Engineer: How does a small helical binder grip a site made mostly of loops, where greasy side chains lie among charged and polar ones that are costly to strip of water? The target is a phosphoesterase from Planctomycetota, possibly one domain of it, and the binder is a 65-residue minibinder.

The target sequence is: MKIGVISDTHDRLPTFKKAIAFFRKQNVDAIFHAGDYVAPFAAKLIAPSVLPIPLYCVFGNNDGERKGLKSVLPDLEDQITVTLHNRTIVMSHFIDWLKTDDMTPNNKPADVIITGHTHEIVNETRTLPGHDSSTLFLNPGECCGWLTGRCTVAILDLETVTAEIIDIDD

The starting binder is: QKFNEEDKKELEKIAKEILKKYPDPDEALQALYKAFRKRGLGYDEKAPEYRSELTRQVFKYFKNQ

Computed backbone of the complex, before any changes:
């Protein structure tokens, strides 16, 4: 099962559109967006009414237009826990918003923790304190590229629980 | 309904005031995005390219600090 992972698109439509085109070319089974769409018109690019790919999405810290964003992306939450392909995925916009229990749903470490916010790429396997199974910590970097100069997304393989960081042409 | 030169001047003035008032990048961006929402730019794509360029300039300002 192949997952498109994207974050911090902000209202930079050209890079967001290129990222979506890449996910379609890859035939991803779902998209996870870790927040900071900012504008409803930008969020509409991945809305179920526009893009027929299953979407999992959370609010970021710059998503102050909550009603407008939720009207476009009805499934928006502050944090989600999802089971796909027998893997548990926890997503929150910012790693500091996650408590220990959030990372270990049902006293079992998540297989993947997806975050955004920092605009910095994280692609690291760790073991949570008190546990012996591995957790992938994944931040796809910023799609918008305005802070780091790199526009990035990730492809997550749920069979292997590994991710590849992909540069998007700006 | 057309995004005009008066709208551009107003937004540029607001962006300059925001950068003077907020040394923290997250606070500055939130204030800028709030200014866009107040003008209906979140629901209406009146000037998406200019909005994106102004946001890029704010990011660039803090990157260069």

Analyst: Every structure and binding outcome here is computed, not measured. In the starting model, the binder meets the target with helix 2, helix 3 and the loop between them. Each candidate carries one binder mutation, made on the best design so far and compared with it.

Engineer: What happens with G42L, in that connecting loop?

Analyst: Predicted affinity is about unchanged, so glycine stays. Its backbone forms a hydrogen bond with the backbone of target F41. The leucine candidate cannot be placed reliably on the target, which leaves its contacts unknown.

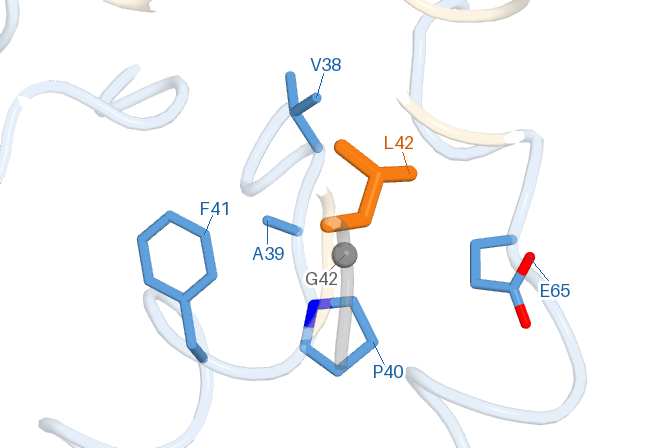
G42L beside target V38, A39, P40, F41 and E65, with the old side chain gray, the new one orange and target residues blue. Each close-up shows one of several predicted models, with close polar atoms joined by dashes; some don't hold up in repeat predictions, and the text doesn't count them.

Engineer: And Y33T, in helix 2?

Analyst: It underperforms in silico and is dropped. The tyrosine hydrogen-bonds to target H10 and rests against V38 and N62. The threonine candidate's placement is uncertain, but such a short side chain probably cannot span those partners, even though it also has a hydroxyl.

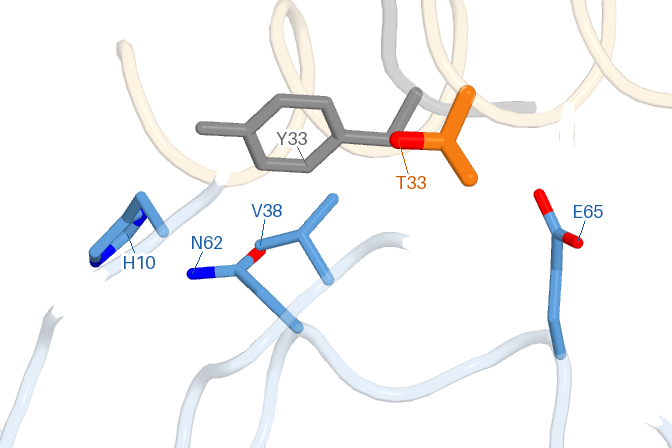
Y33T with target H10, V38, N62 and E65.

Engineer: How does R37K, a turn farther along that helix, compare?

Analyst: It comes out about level in silico, and arginine remains. Arginine lies against target G64 and E65, while lysine yields no dependable model of the complex. Both are long and positively charged, which may be why the swap matters little.

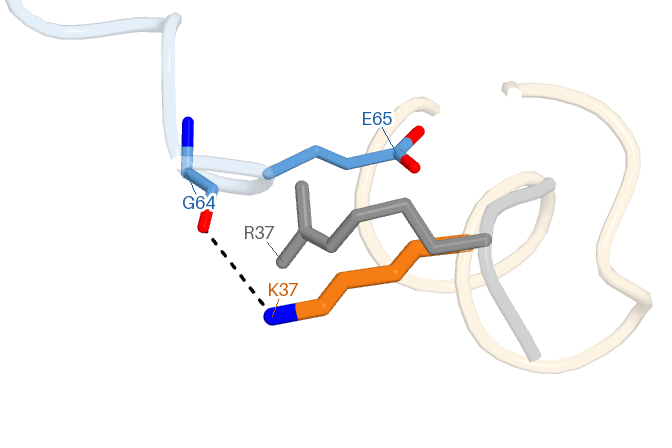
R37K near target G64 and E65.

Engineer: What about P25M, near the start of helix 2?

Analyst: That is a predicted gain, and it becomes the best design so far. Proline has no consistent contact with the target, whereas methionine reaches target L147. Its flexible, nonpolar side chain suits a leucine surface and plausibly extends the hydrophobic interface.

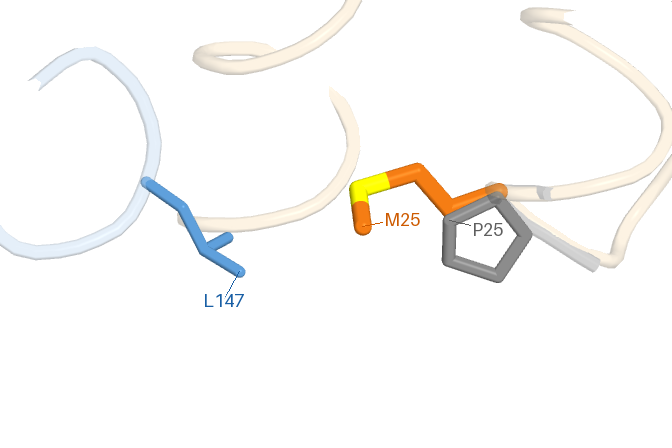
P25M and target L147.

Engineer: In helix 3, what does F59L do?

Analyst: Predicted affinity decreases sharply, so phenylalanine is retained. Its ring sits among target H10, H119, W146 and L147. With leucine there is no trustworthy bound arrangement. I infer that hydrophobicity alone is insufficient, and that the target's histidine and tryptophan rings favor a broad, flat partner.

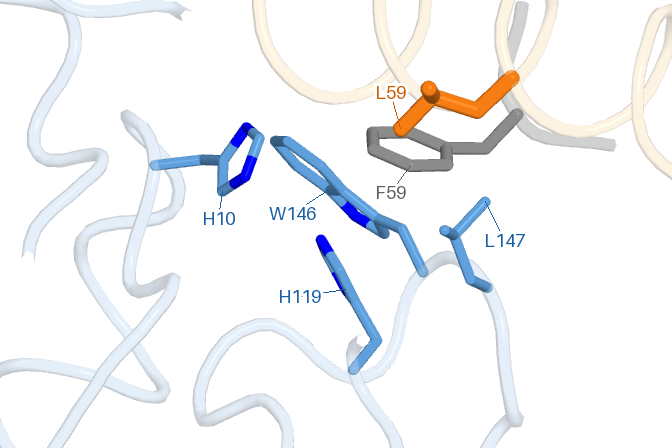
F59L among target H10, H119, W146 and L147.

Engineer: Back in the loop, how does G42F fare?

Analyst: It gives a predicted loss and is set aside. The ring touches target V38, A39 and E65, and binder R37 gains a salt bridge to that same E65, but the backbone hydrogen bond to target F41 disappears. New contacts need not add up to an improvement, and this ring may be awkward for the loop to accommodate.

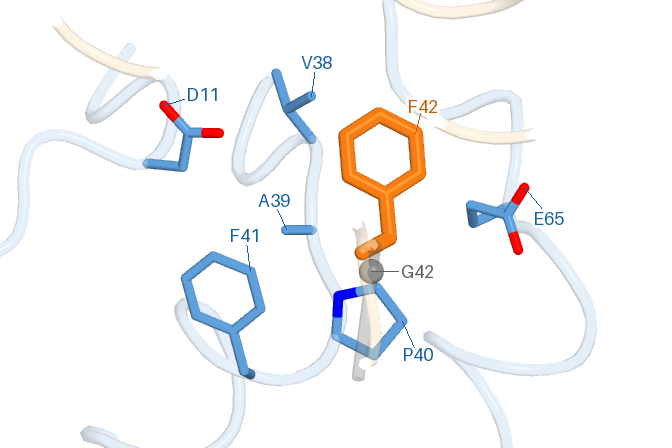
G42F with target D11, V38, A39, P40, F41 and E65.

Engineer: And G42I at the same position?

Analyst: There is no appreciable predicted change, and glycine stays. Isoleucine also gives up the backbone bond, while contacting target A39, P40 and E65. Losing that bond therefore does not by itself explain the phenylalanine result. With leucine also level, the position seems to tolerate aliphatic side chains better than a bulky ring.

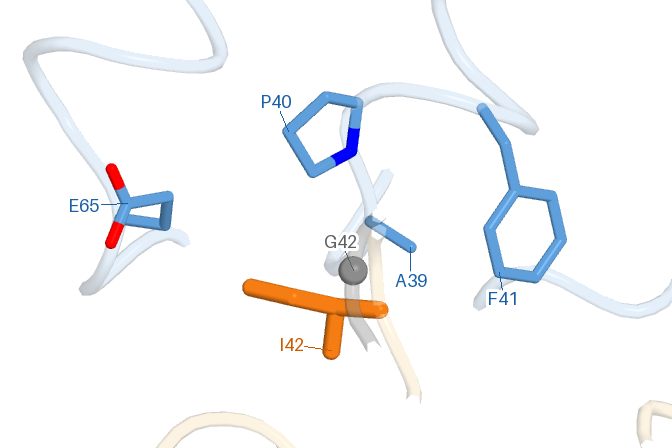
G42I beside target A39, P40, F41 and E65.

Engineer: What comes of L29K, in helix 2?

Analyst: This candidate underperforms in silico, so leucine is kept. Leucine only grazes target N62, and lysine only grazes target H10 and N62. Elsewhere, binder T55 gains a hydrogen bond to target D11, but binder Y43 loses contact with target E65, and binder F59 with target H10. A charge without a good partner may unsettle the surrounding interface.

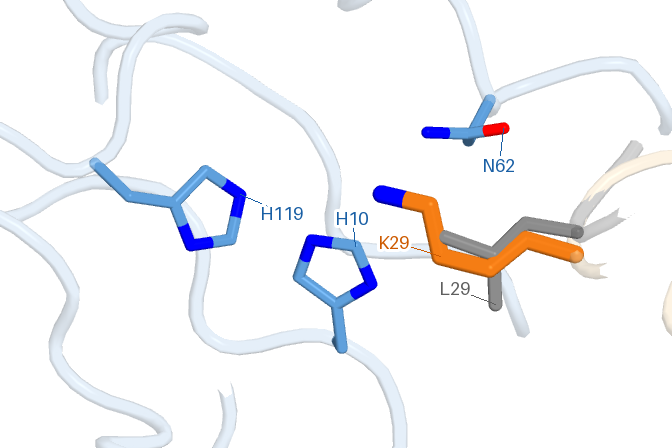
L29K near target H10, N62 and H119.

Engineer: How about R37F, also in helix 2?

Analyst: Predicted affinity increases greatly, making this the best design so far. Where arginine meets target G64 and E65, phenylalanine covers V38, A39 and P40 while still touching E65. That nonpolar stretch of the target suits a ring, although the benefit could come either from adding phenylalanine or from removing arginine.

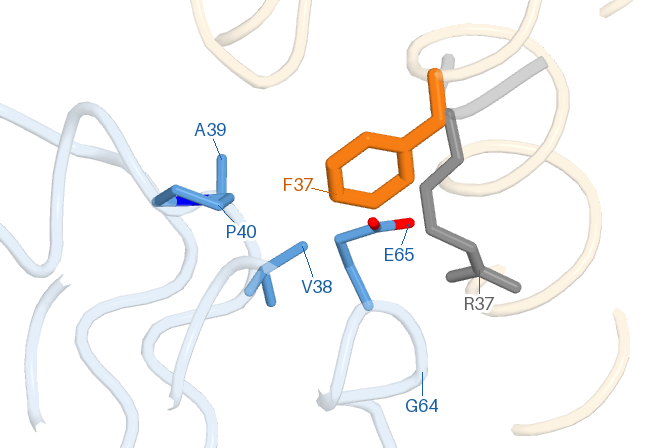
R37F with target V38, A39, P40, G64 and E65.

Engineer: What does R51Y do in helix 3?

Analyst: It brings a large predicted loss and is discarded. Arginine forms a salt bridge with target D11 and leans against both D11 and F41. The tyrosine candidate has no reliable placement, but a neutral ring cannot supply that charge pairing, which is a likely cause.

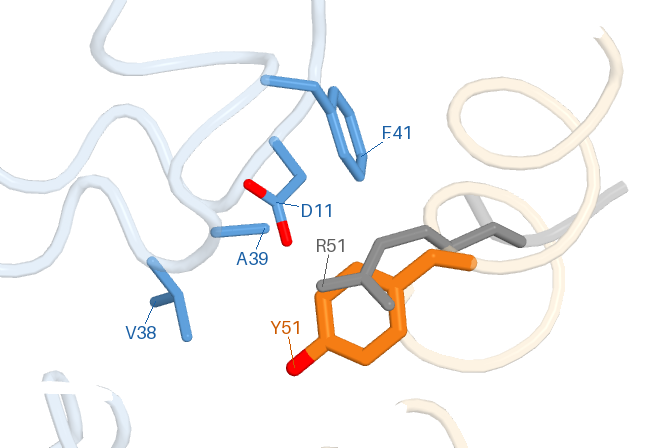
R51Y beside target D11, V38, A39 and F41.

Engineer: And D44P, in the binder's loop?

Analyst: Predicted affinity decreases, so aspartate stays. Aspartate just brushes target F41. The new proline settles against it, as does binder P48, but binder Y43 loses its packing against target G68. Proline restricts the backbone and may hold the loop in a shape that fits less well overall.

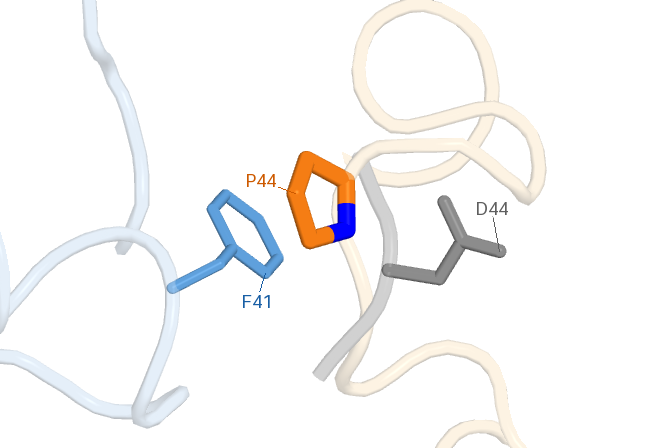
D44P and target F41.

Engineer: F59Y adds a hydroxyl to the ring in helix 3. What is the result?

Analyst: It underperforms by a wide margin in silico and is not kept. The complex cannot be modelled with confidence, so the reason is an inference. The space that phenylalanine fills among target H10, H119, W146 and L147 may offer a hydroxyl neither room nor a suitably placed hydrogen-bond partner.

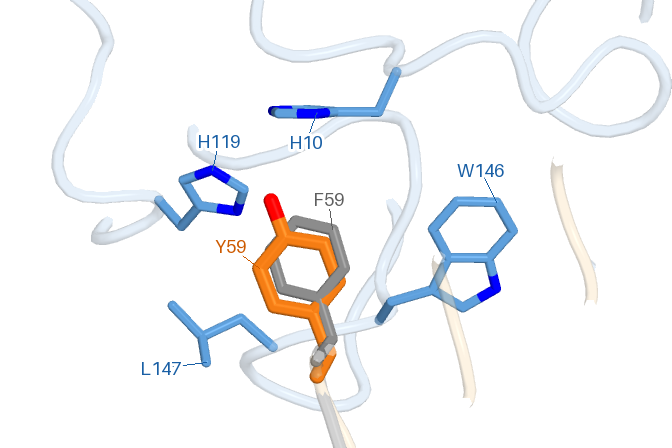
F59Y laid onto the earlier design's pose, with target H10, H119, W146 and L147.

Engineer: How does R51H compare?

Analyst: It is a predicted loss, and arginine remains. Histidine still touches target D11 and F41, but a hydrogen bond to D11 replaces the salt bridge. Histidine is shorter and mostly neutral, so it probably substitutes only in part. That fits a milder setback than with tyrosine.

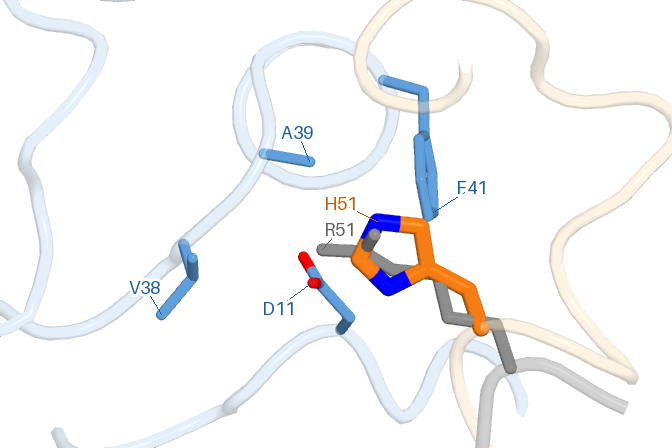
R51H with target D11, V38, A39 and F41.

Engineer: What happens with F37S, in helix 2?

Analyst: Predicted affinity holds about steady, and phenylalanine is carried forward. Serine gives up the contacts with target V38, A39 and P40, but touches target E65 and hydrogen-bonds to it. The ring is thus not essential. Either that bond compensates, or much of the earlier gain comes from removing a long, positive side chain, which would also fit lysine matching arginine.

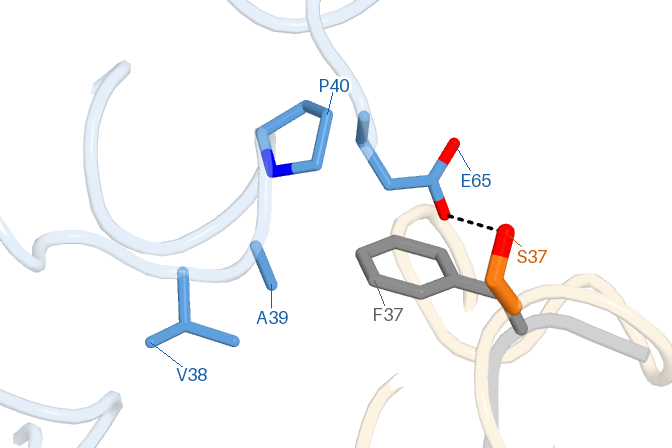
F37S near target V38, A39, P40 and E65.

Engineer: And D26L, early in the same helix?

Analyst: The predicted loss is large, so aspartate is retained. It makes only glancing contact with target N61, N62 and H117. Leucine presses against target H117, while binder P48 gains contact with target F41 and binder K63 loses it with target L147. These shifts do not explain the size of the loss, though this polar patch may prefer a small, charged neighbor.

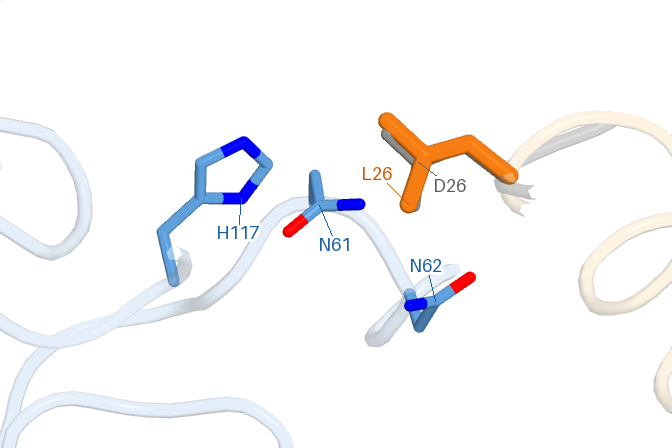
D26L beside target N61, N62 and H117.

Engineer: What about F59R, in helix 3?

Analyst: Predicted affinity decreases steeply, and phenylalanine again stays. No dependable arrangement emerges to compare with the ring's fit among target H10, H119, W146 and L147. Burying a charge there is probably costly. Taken with leucine and tyrosine, this suggests that the site selects for both aromatic shape and nonpolar character.

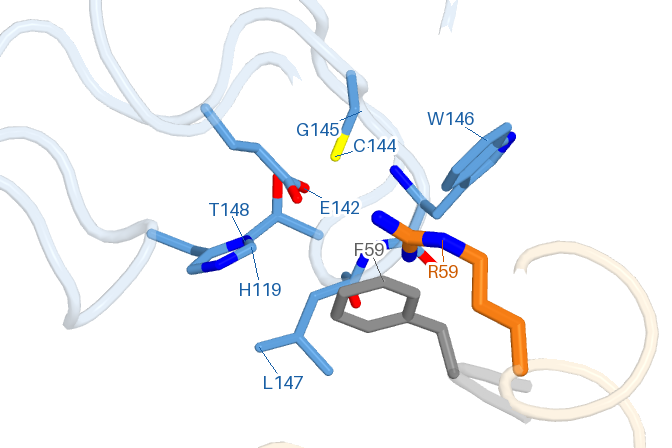
F59R laid onto the earlier design's pose, with target residues including H119, E142, W146 and L147.

Engineer: How does T55L, a turn earlier, fare?

Analyst: It underperforms in silico and is dropped. Threonine and leucine both lie against target W146, so the contacts do not account for the difference. Leucine may simply be too bulky for this spot beside the tryptophan.

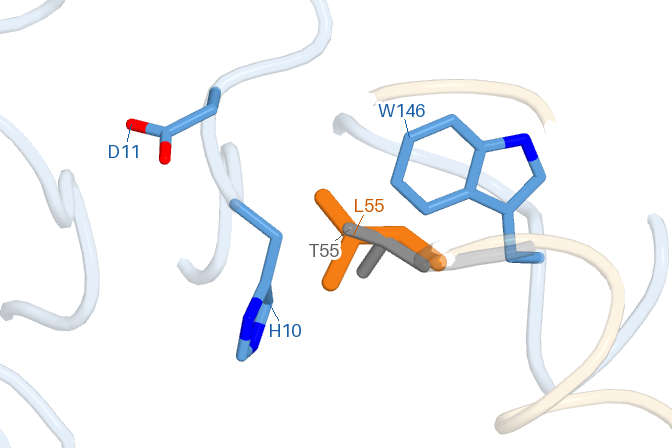
T55L with target H10, D11 and W146.

Engineer: What does K60Q do, also in helix 3?

Analyst: It outperforms the best design so far in silico and takes its place. Lysine has no lasting contact with the target, whereas glutamine hydrogen-bonds to the backbone of target W146. A neutral amide is well suited to pairing with backbone groups, and that bond may account for the gain.

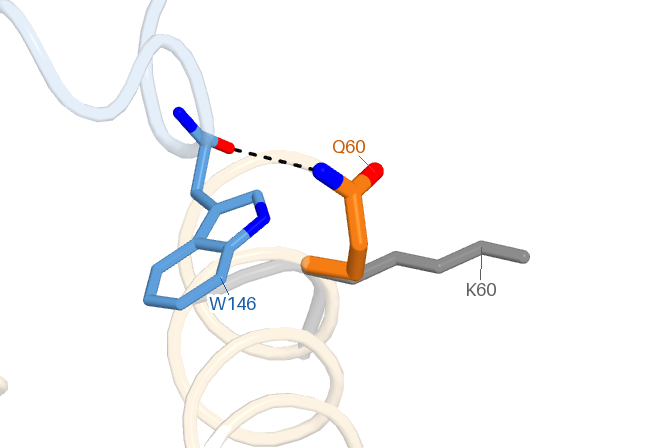
K60Q and target W146.

Engineer: And Y50F, earlier in that helix?

Analyst: Predicted affinity increases, and the mutation is kept. Neither tyrosine nor phenylalanine contacts the target consistently, so the interface gives no direct explanation. Removing the hydroxyl might improve the binder's own packing, but that is conjecture.

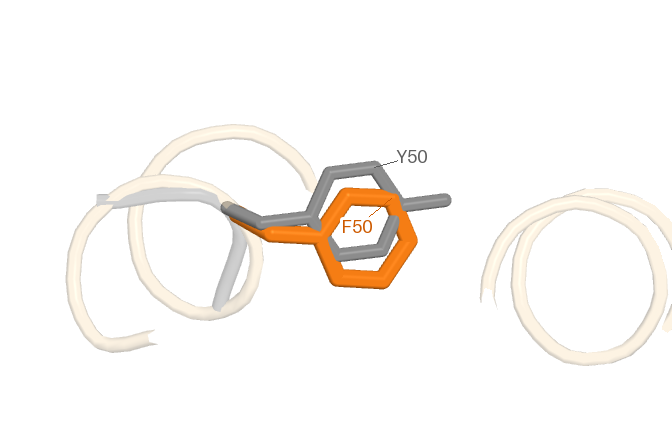
Y50F, with no target residue close enough to be drawn.

Engineer: Which design comes out best overall?

Analyst: The one carrying P25M, R37F, Y50F and K60Q. It far outperforms the start in silico, and its interface is predicted with confidence.

Its sequence is: QKFNEEDKKELEKIAKEILKKYPDMDEALQALYKAFFKRGLGYDEKAPEFRSELTRQVFQYFKNQ

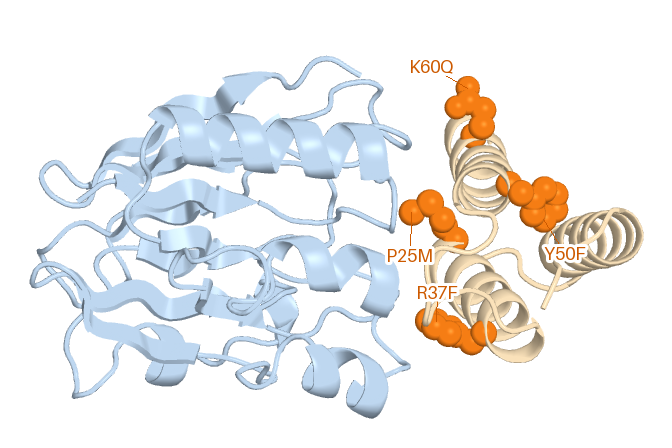
The whole final complex, with the target pale blue, the binder pale orange and side chains that differ from the start as orange spheres.

Engineer: What does this target want from a binder, then?

Analyst: The predictions favor keeping three binder anchors. F59 supplies a plain aromatic ring among target H10, H119, W146 and L147, where leucine, tyrosine and arginine all bring large predicted losses. R51 supplies a positive charge for target D11 while lying against target F41. Y33 combines a hydrogen bond to target H10 with a ring against target V38 and N62. Around these anchors, binder S52, T55 and R56 line target W146, and the binder's loop meets target P40, F41 and E65.

The predictions also favor methionine at binder position 25, reaching target L147, and an uncharged residue at 37, where phenylalanine and serine do about equally well. Glutamine is preferred at 60, although its hydrogen bond is not among the final model's steady contacts, and phenylalanine at 50, for reasons the contacts leave open.

They argue against replacing binder D26 with leucine, despite its light contact, and against lysine at 29, phenylalanine at 42, proline at 44 or leucine at 55. Added hydrophobic bulk is predicted to help only where it fits, so the favored binder keeps its anchors and matches each patch of the target in both shape and polarity.